The starting design is a 68-residue minibinder with three helices, modelled against the bacterial FeMo cofactor biosynthesis protein NifB. Every structure and outcome here comes from computation, with no assay behind it.

Target sequence: MAYRIAVASTDGIVVNQHFGHAEKFHIIELDAETGKYEYKGTREVERVCQGHYHNDSSFDKVIDVLSDVHAVLVAKIGSGASQQLESRGLTVYEAPFPVEPLVEKIIADKLWEVDEWQYPTKN

Starting binder sequence: MSREERLARMMRIMAELEIPMIAEITRENPGVRTRRSFIAFIERYLQNELSDLMRNFWIRVFDEVMAQ

Structure prediction before any mutation:
């Protein structure tokens, strides 16, 4: 029914955080039928990366926090992390840009229509 | 649609958004006329460094706009 994206951002205005450095994700829900969107708040996480070190525990926690999200927009992400997110069913986009015009263009171009992933249910 | 097709479509979206933004930035900021000064401007605006991939992508779109 709804397409959810998580945006790695400090302020919700610009996609400005590396996936591994992100401490919060802003959740935006796109309605495939109306073409409108709604901000659904933020979700806080522990940073996955601390300098050179990759924290696997925090990575799994981020996956759990975003378990109902279809796509993640980040300013940058390493290929290993990106591949791992995709293997867990999360589409990852590296899209460092202001959030609002990006979301509006995603809706206008119906980017979600190219994803084959089914919307998750709570069951 | 394949992963490659999804990523290509997102990159088209980014390019389409970047073109008018670059034109506006360079028009409103006369000191922002080189690749280096433009990337510095964008990284301040985005509040973060671009990855090498995205830096090269923004430079390519910048070059196309400035060549017109």
């Amino acid at each position: 029914m709804a397409y959810r994206i998580a945006v790695a951002s400090t302020d919700g205005i610009v996609v400005n955080q590396h996936f591994g450095h992100a401490e919060k994700f802003h959740i935006i829900e796109l309605d495939a039928e109306t073409g409108k969107y709604e901000y659904k708040g933020t979700r806080e996480v522990e940073r996955v990366c601390q300098g050179h070190y990759h924290n696997d525990s925090s990575f799994d926690k981020v996956i759990d926090v975003l378990s109902d999200v279809h796509a993640v927009l980040v300013a940058k992400i390493g290929s290993g992390a990106s591949q791992q997110l995709e293997s867990r069913g999360l589409t990852v986009y590296e899209a460092p840009f202001p959030v609002e015009p990006l979301v509006e263009k995603i809706i206008a171009d119906k980017l979600w229509e190219v994803d084959e992933w089914q919307y998750p249910t709570k069951n | 649609m394949s992963r490659e097709e999804r990523l290509a479509r997102m990159m088209r979206i980014m390019a389409e958004l970047e073109i008018p933004m670059i034109a506006e930035i360079t028009r409103e900021n006369p000191g922002v006329r080189t690749r280096r000064s433009f990337i510095a401007f964008i990284e301040r605006y985005l509040q973060n460094e671009l990855s090498d991939l995205m830096r090269n992508f923004w430079i390519r779109v910048f070059d196309e706009v400035m060549a017109q």

The binder's first helix lays Leu7, Met10, Met14, Leu17 and Met21 along a largely hydrophobic surface formed by the target's Tyr93, Ala95, Pro96, Phe97, Leu102 and Ile106. Salt bridges flank this surface, from binder Arg6 to target Glu86 and Asp115, and from binder Glu16 to target Lys105. The rest of the binder gathers around the target's Pro96–Pro98 loop, using Tyr45 and Leu46 in helix 2, Leu50 in the following loop, and Met54 and Trp58 in helix 3.

Against the parent, which is initially the starting design, the M54V candidate loses heavily on predicted affinity. Binder Met54 rests against target Glu94 and Pro96, but with valine the complex cannot be placed reliably. Valine is shorter and branches close to the backbone, so it may both fall short of the target and unsettle helix 3.

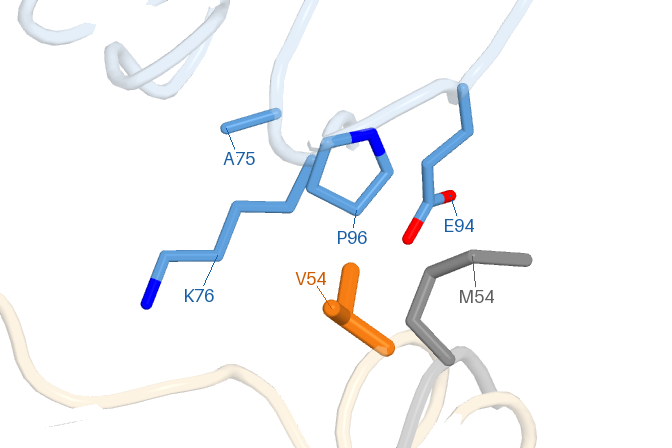
M54V overlaid on the parent's pose, with the old side chain gray, the new one orange, and target Ala75, Lys76, Glu94 and Pro96 blue. In every panel, a dashed line is a polar contact in that particular model; the text counts only contacts that most of the models share.

Predicted affinity for R6L is severely compromised. Besides forming its salt bridges, binder Arg6 leans on target Thr91. The leucine candidate has no dependable bound arrangement to inspect, but a short, uncharged side chain is plausibly a poor partner for this acidic edge of the site.

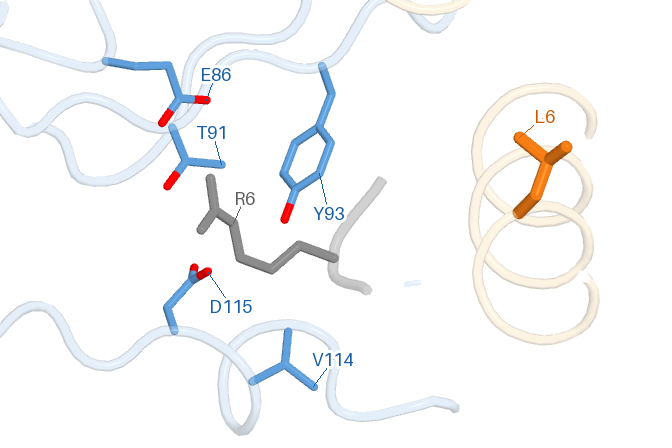
R6L overlaid on the parent's pose, near target Glu86, Thr91 and Asp115.

M14W is expected to weaken binding greatly. In the middle of helix 1, methionine fits against target Ala95, Pro96 and Phe97. Tryptophan hydrogen-bonds to the target's Glu94 backbone and reaches Leu102, but gives up Pro96. Binder Met10 and Ile13 also lose target Ile106, and binder Met21 loses target Phe97, suggesting that the bulky ring displaces its neighbours.

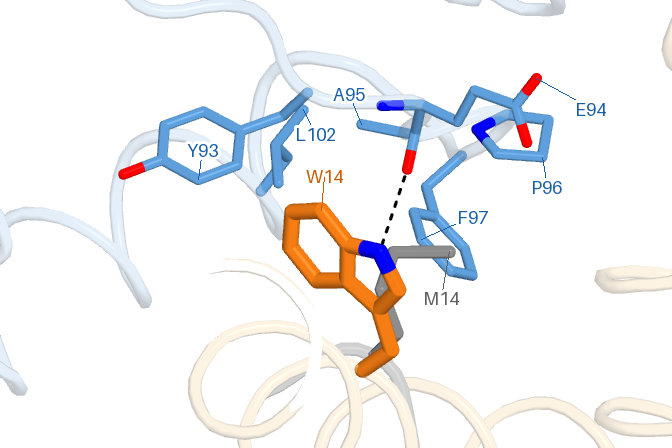
M14W beside target Glu94, Ala95, Pro96, Phe97 and Leu102.

On this prediction, L50K together with L53E would make binding much weaker. In the parent, Leu50 covers target Pro96, while binder Leu53 in helix 3 only grazes target Glu94. The candidate yields no trustworthy placement. Lysine may spoil a hydrophobic contact, or glutamate may repel Glu94, and the pair cannot separate these possibilities.

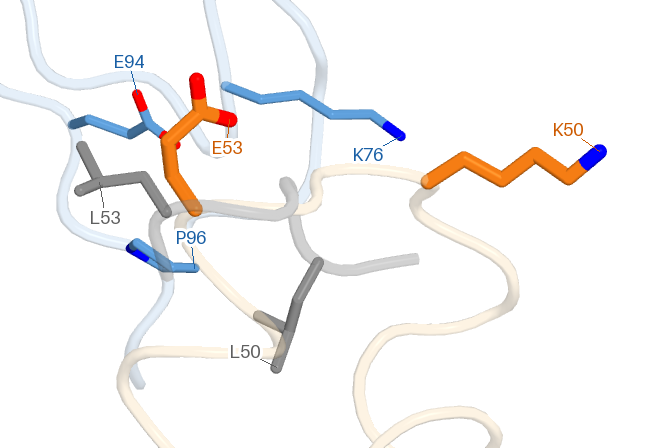
L50K and L53E overlaid on the parent's pose, near target Lys76, Glu94 and Pro96.

When it comes to M21W with W58Y, modelled binding gets better, and this candidate becomes the parent. Binder Trp21 keeps methionine's contact with target Phe97 and extends to Pro98. Binder Tyr58 trades tryptophan's contact with Phe97 for a hydrogen bond to the target's Pro96 backbone. In helix 2, Tyr45 gains target Val14 and Leu46 gains target Asn16. Either the broader ring or the new hydroxyl could be responsible.

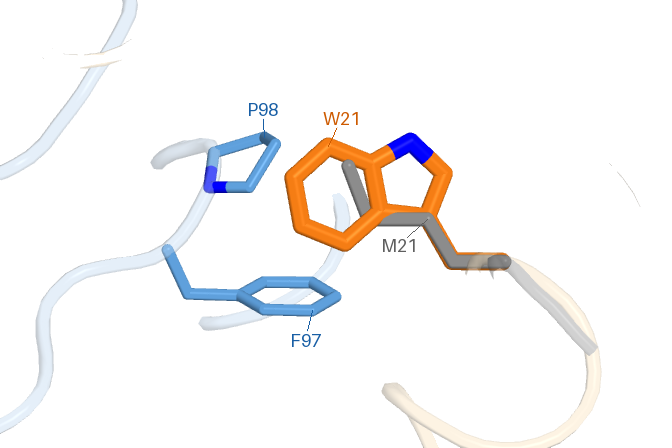
M21W beside target Phe97 and Pro98.

If the binder takes on Y45W, its engagement with the target will likely be impaired. Tyrosine at this helix 2 position touches target Val14 and Pro98. Tryptophan keeps both and adds Phe97, but binder Met14 loses its own contact with that ring. The added bulk may be competing with a more useful interaction, and Tyr45 stays.

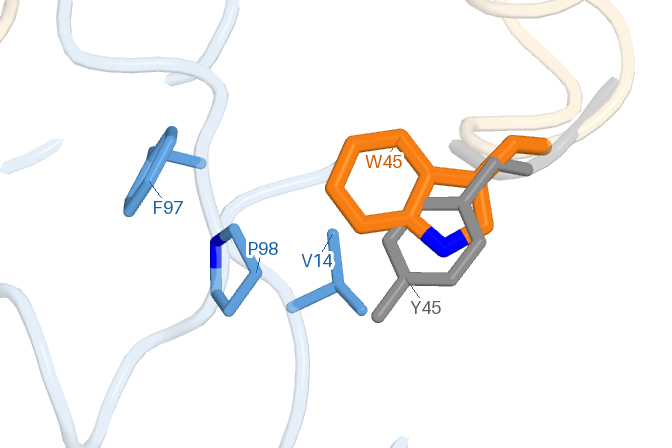
Y45W beside target Val14, Phe97 and Pro98.

The N48T candidate wins against the parent on predicted affinity and is carried forward. In the loop after helix 2, asparagine hydrogen-bonds to target His18 and the Asn16 backbone. Threonine keeps the backbone bond, leaves His18, and nestles against target Asn16 and Ala75. Binder Leu46 shifts from Asn16 to target Val14 and Phe97, while binder Tyr45 leaves target Pro98. A compact side chain offering both a hydroxyl and a methyl group seems to seat this loop better.

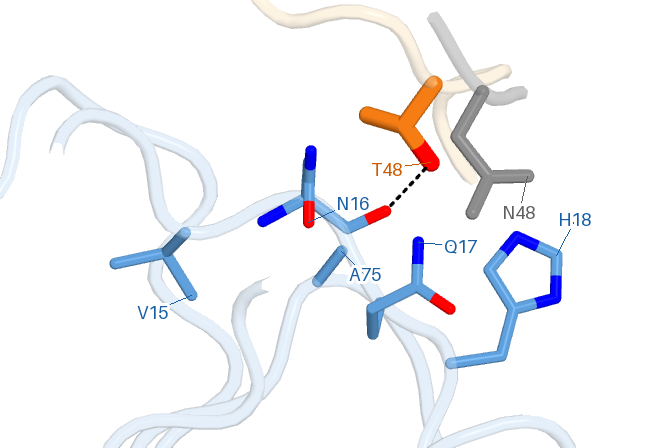
N48T among target Asn16, His18 and Ala75.

For W21F, computed affinity is essentially unaltered, so the parent keeps Trp21. Phenylalanine meets target Phe97 and Pro98 just as tryptophan does, which suggests that the larger ring system offers nothing extra here.

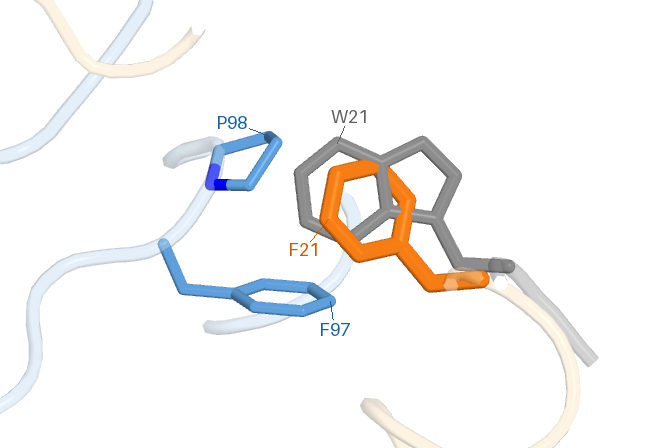
W21F beside target Phe97 and Pro98.

L7Q is expected to improve binding, and it joins the parent. Leucine in helix 1 lies against target Tyr93, whereas glutamine lies along Glu94 and hydrogen-bonds to its backbone. Binder Met10 also gains target Ala95, although binder Leu17 and Met54 lose target Pro101 and Glu94, respectively. Glu94 belongs to a strand, and exposed strand backbone can offer polar partners that an amide satisfies and leucine cannot. That is a likely source of the gain.

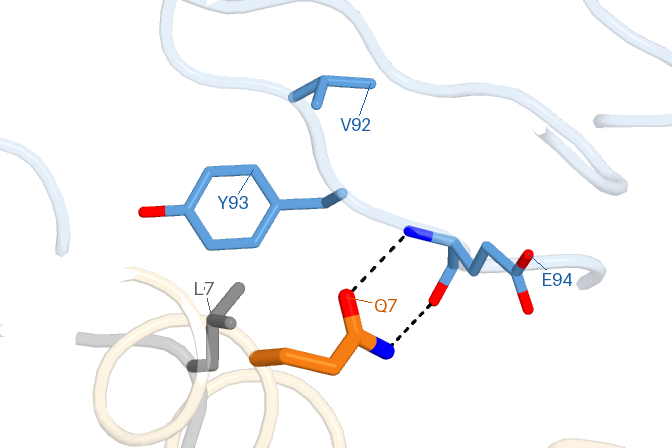
L7Q along target Val92, Tyr93 and Glu94.

By this prediction, L53I would make binding about the same, and it is not kept. Leucine only brushes target Glu94, and isoleucine has no consistent partner. Binder Tyr45 picks up target Val14 and binder Met54 regains Glu94, a reminder that extra contacts in a model need not change the outcome.

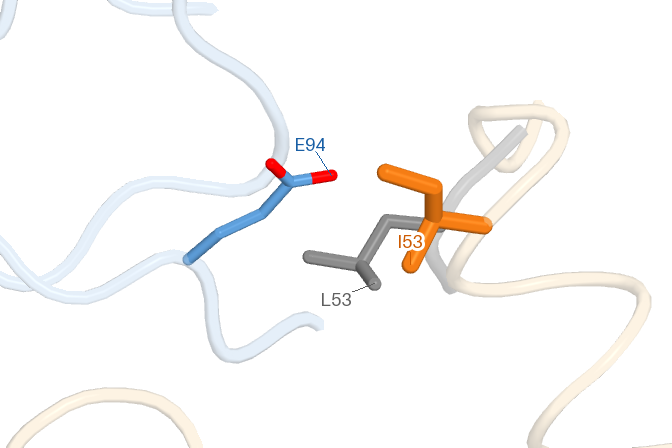
L53I near target Glu94.

With W21M, modelled binding stays about where it was, and Trp21 remains in the parent. Restoring methionine keeps the contact with target Phe97 and drops the one with Pro98, which binder Tyr45 takes up. Because this undoes half of the M21W and W58Y pair at no clear cost, Tyr58 is the likelier source of that earlier gain, though the parent has changed since then.

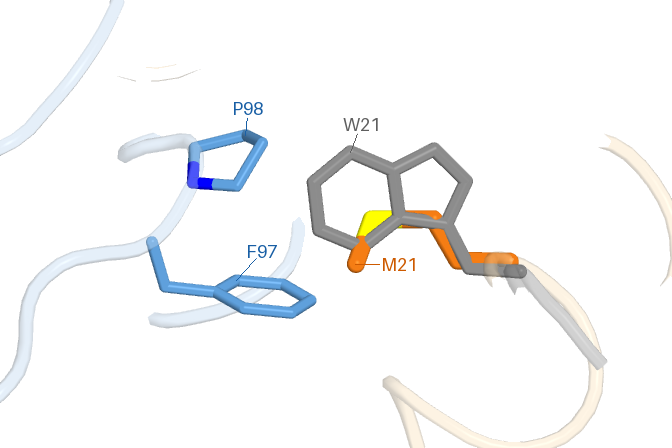
W21M beside target Phe97 and Pro98.

Should the binder take on M10N, its engagement is predicted to be badly impaired. Methionine reaches from helix 1 into a hydrophobic cluster of target Tyr93, Ala95, Ile106 and Leu111. Asparagine retains only Tyr93 from that group and hydrogen-bonds to the target's Val92 backbone, while binder Gln7 loses its bond to target Glu94. An amide helps at position 7, but here it probably leaves a nonpolar hollow unfilled.

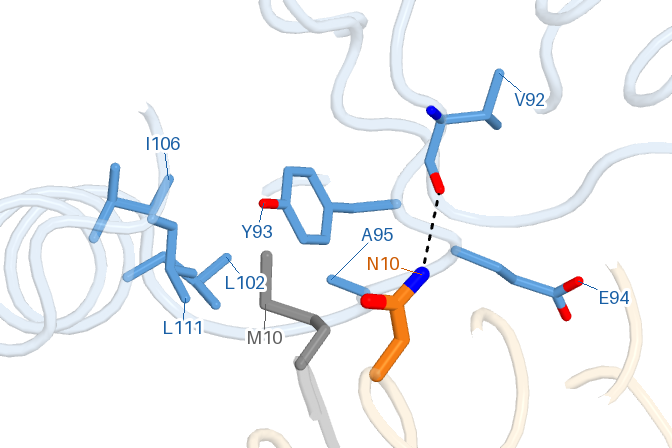
M10N among target Val92, Tyr93, Ala95, Ile106 and Leu111.

Against the parent, the candidate carrying R9F and L53K roughly ties on predicted affinity, and neither edit is kept. Arg9 in helix 1 touches target Leu111 and hydrogen-bonds to the backbones of target Asp109 and Leu111. Phenylalanine cannot make those bonds but covers Leu111 and Val114, perhaps an even exchange. Binder Lys53 remains as marginal to target Glu94 as leucine is.

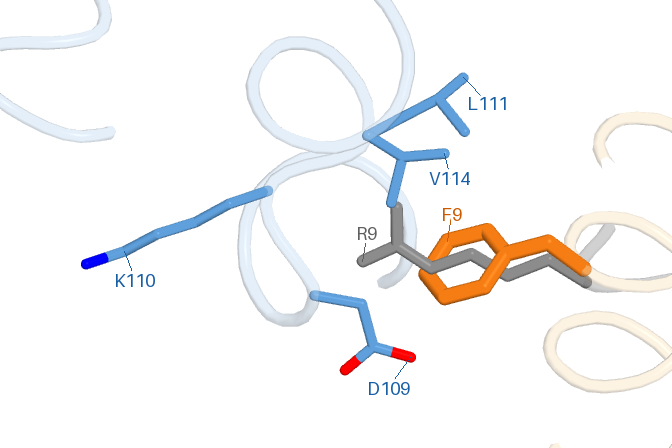
R9F beside target Asp109, Leu111 and Val114.

Predicted affinity for E18K is sharply compromised. Both glutamate and lysine at this helix 1 position lie against target Phe97, while binder Met14 loses target Pro96 and binder Met54 regains target Glu94. These small shifts do not readily explain so large a loss. The positive charge may be unwelcome, but that is only an inference.

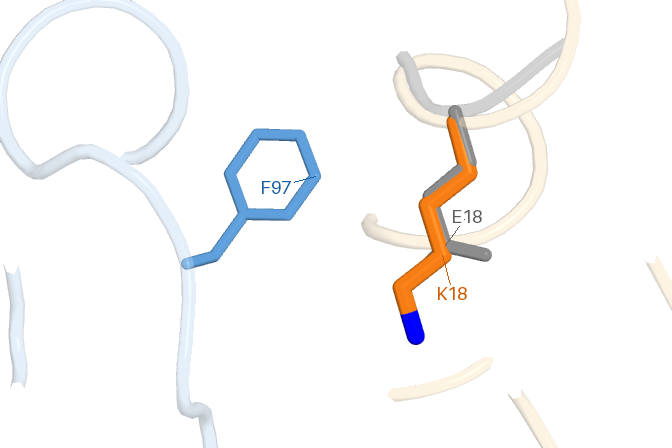
E18K beside target Phe97.

L46Y is expected to weaken binding by a wide margin. Leucine in helix 2 sits among target Val14, Pro96, Phe97 and Pro98. Tyrosine leaves Pro98 and adds hydrogen bonds with target Asn16 and the Pro96 backbone. Meanwhile, binder Thr48 loses its Asn16 bond and its contact with target Ala75, and binder Met14 loses Phe97. As with M14W, a larger residue appears to gain bonds at its neighbours' expense.

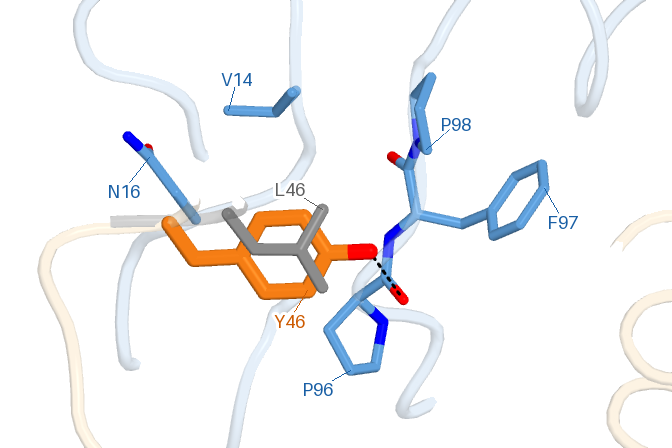
L46Y among target Val14, Asn16, Pro96, Phe97 and Pro98.

As modelled, Q7N with L46F would make binding weaker. Asparagine is one carbon shorter than glutamine and only skims target Val92 and Tyr93, without the Glu94 backbone bond. Binder Phe46 keeps leucine's partners and bonds through its own backbone to target Asn16, but binder Thr48 again loses its bond there. Lost reach and aromatic crowding are both plausible, and neither edit can take the blame alone.

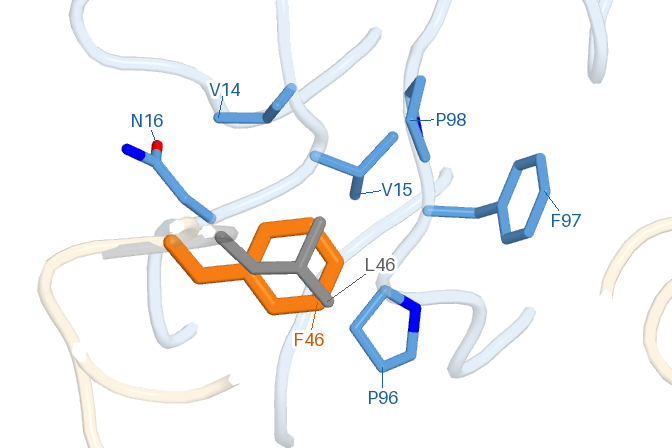
L46F among target Val14, Asn16, Pro96, Phe97 and Pro98.

As for M14Y, computed binding gets far worse. Tyrosine hydrogen-bonds to the target's Glu94 backbone and keeps Ala95, but surrenders methionine's contacts with Pro96 and Phe97. Both aromatics tried at binder position 14 make this bond and both fare poorly, so the flexible fit of methionine seems to be worth more.

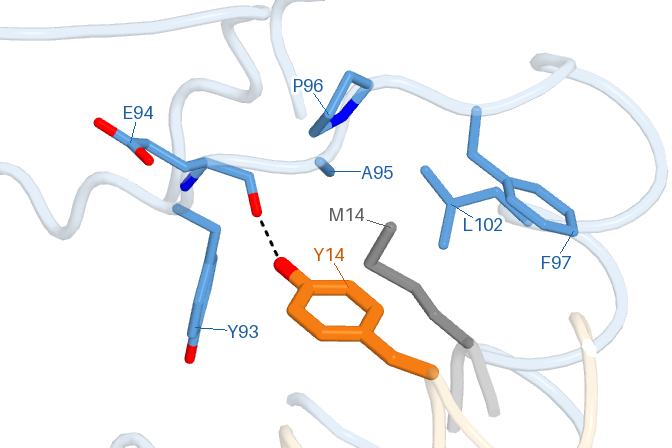
M14Y beside target Glu94, Ala95, Pro96 and Phe97.

If the binder takes on R6K and E18M, its engagement will likely be preserved, and the parent stays as it is. Binder Lys6 replaces arginine's salt bridge to target Glu86 with a hydrogen bond to Thr91, still touching Tyr93. Binder Met18 rests on target Phe97 as glutamate does. Unless the edits offset each other, position 18 needs no negative charge, and position 6 accepts another long, positive side chain.

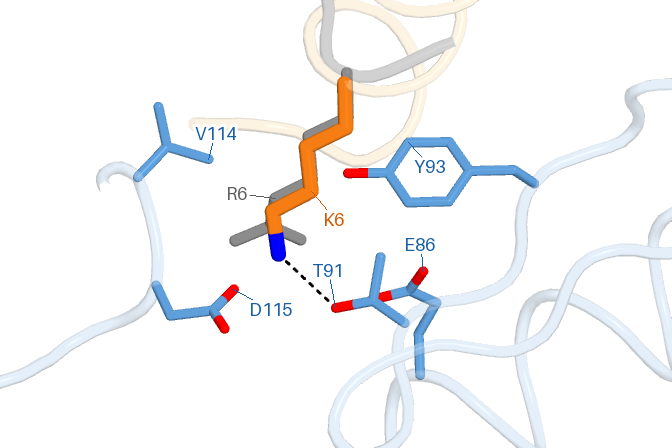
R6K near target Glu86, Thr91 and Tyr93.

The candidate with E16D and L53R about ties with the parent on predicted affinity and is not adopted. Aspartate in helix 1 preserves glutamate's salt bridge to target Lys105, along with its proximity to the like-charged target Asp109. Binder Arg53 turns a glancing contact with target Glu94 into a salt bridge. Such pairs often add little at an interface's rim, where water competes for both charges.

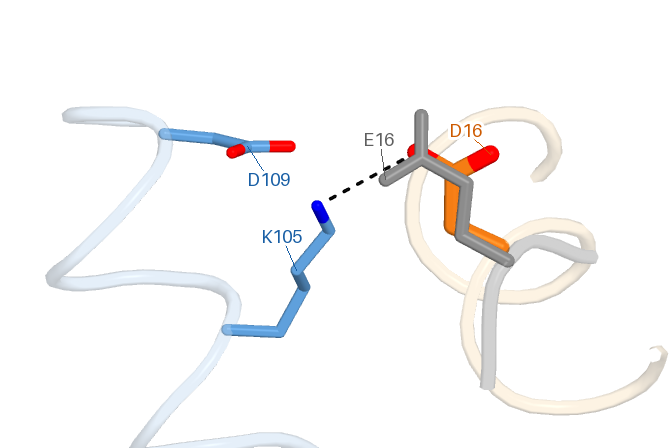
E16D beside target Lys105 and Asp109.

The best design overall carries L7Q, M21W, N48T and W58Y. Its interface is modelled with confidence, and it is predicted to bind far better than the starting design.

Final binder sequence: MSREERQARMMRIMAELEIPWIAEITRENPGVRTRRSFIAFIERYLQTELSDLMRNFYIRVFDEVMAQ

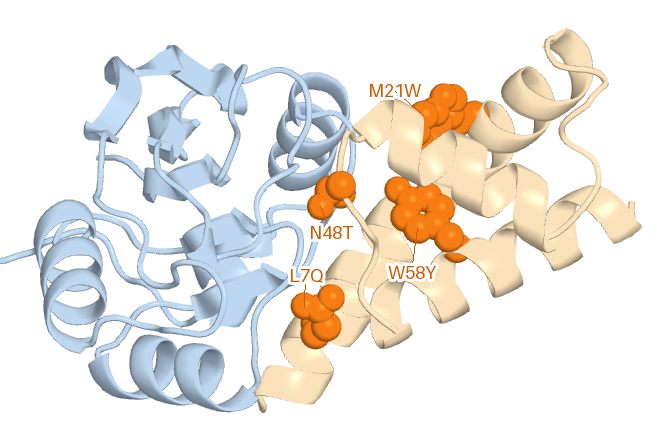
The final complex, with the target pale blue, the binder pale orange, and side chains that differ from the start as orange spheres.

The predictions favor a binder that covers the target's hydrophobic surface with moderately sized, nonaromatic side chains: Met10 among target Tyr93, Ala95, Ile106 and Leu111, and Met14, Leu46 and Met54 around the target's Pro96 loop. Binder Leu50 may belong in this group, though it is never changed alone. Around that core, they favor polar groups that reach the target's backbone: Gln7 to Glu94, Thr48 to Asn16, and probably Tyr58 to Pro96. Binder position 6 does best long and positive, while positions 9, 16, 21 and 53 allow some variety, much of it seen in paired edits.

The changes to avoid, on these predictions, are bulky aromatics at binder position 14, tyrosine at 46, tryptophan at 45, a short polar residue at 10, valine at 54, leucine at 6, lysine at 18, and lysine at 50 combined with glutamate at 53. A new hydrogen bond appears to help only when the hydrophobic fit around it largely survives.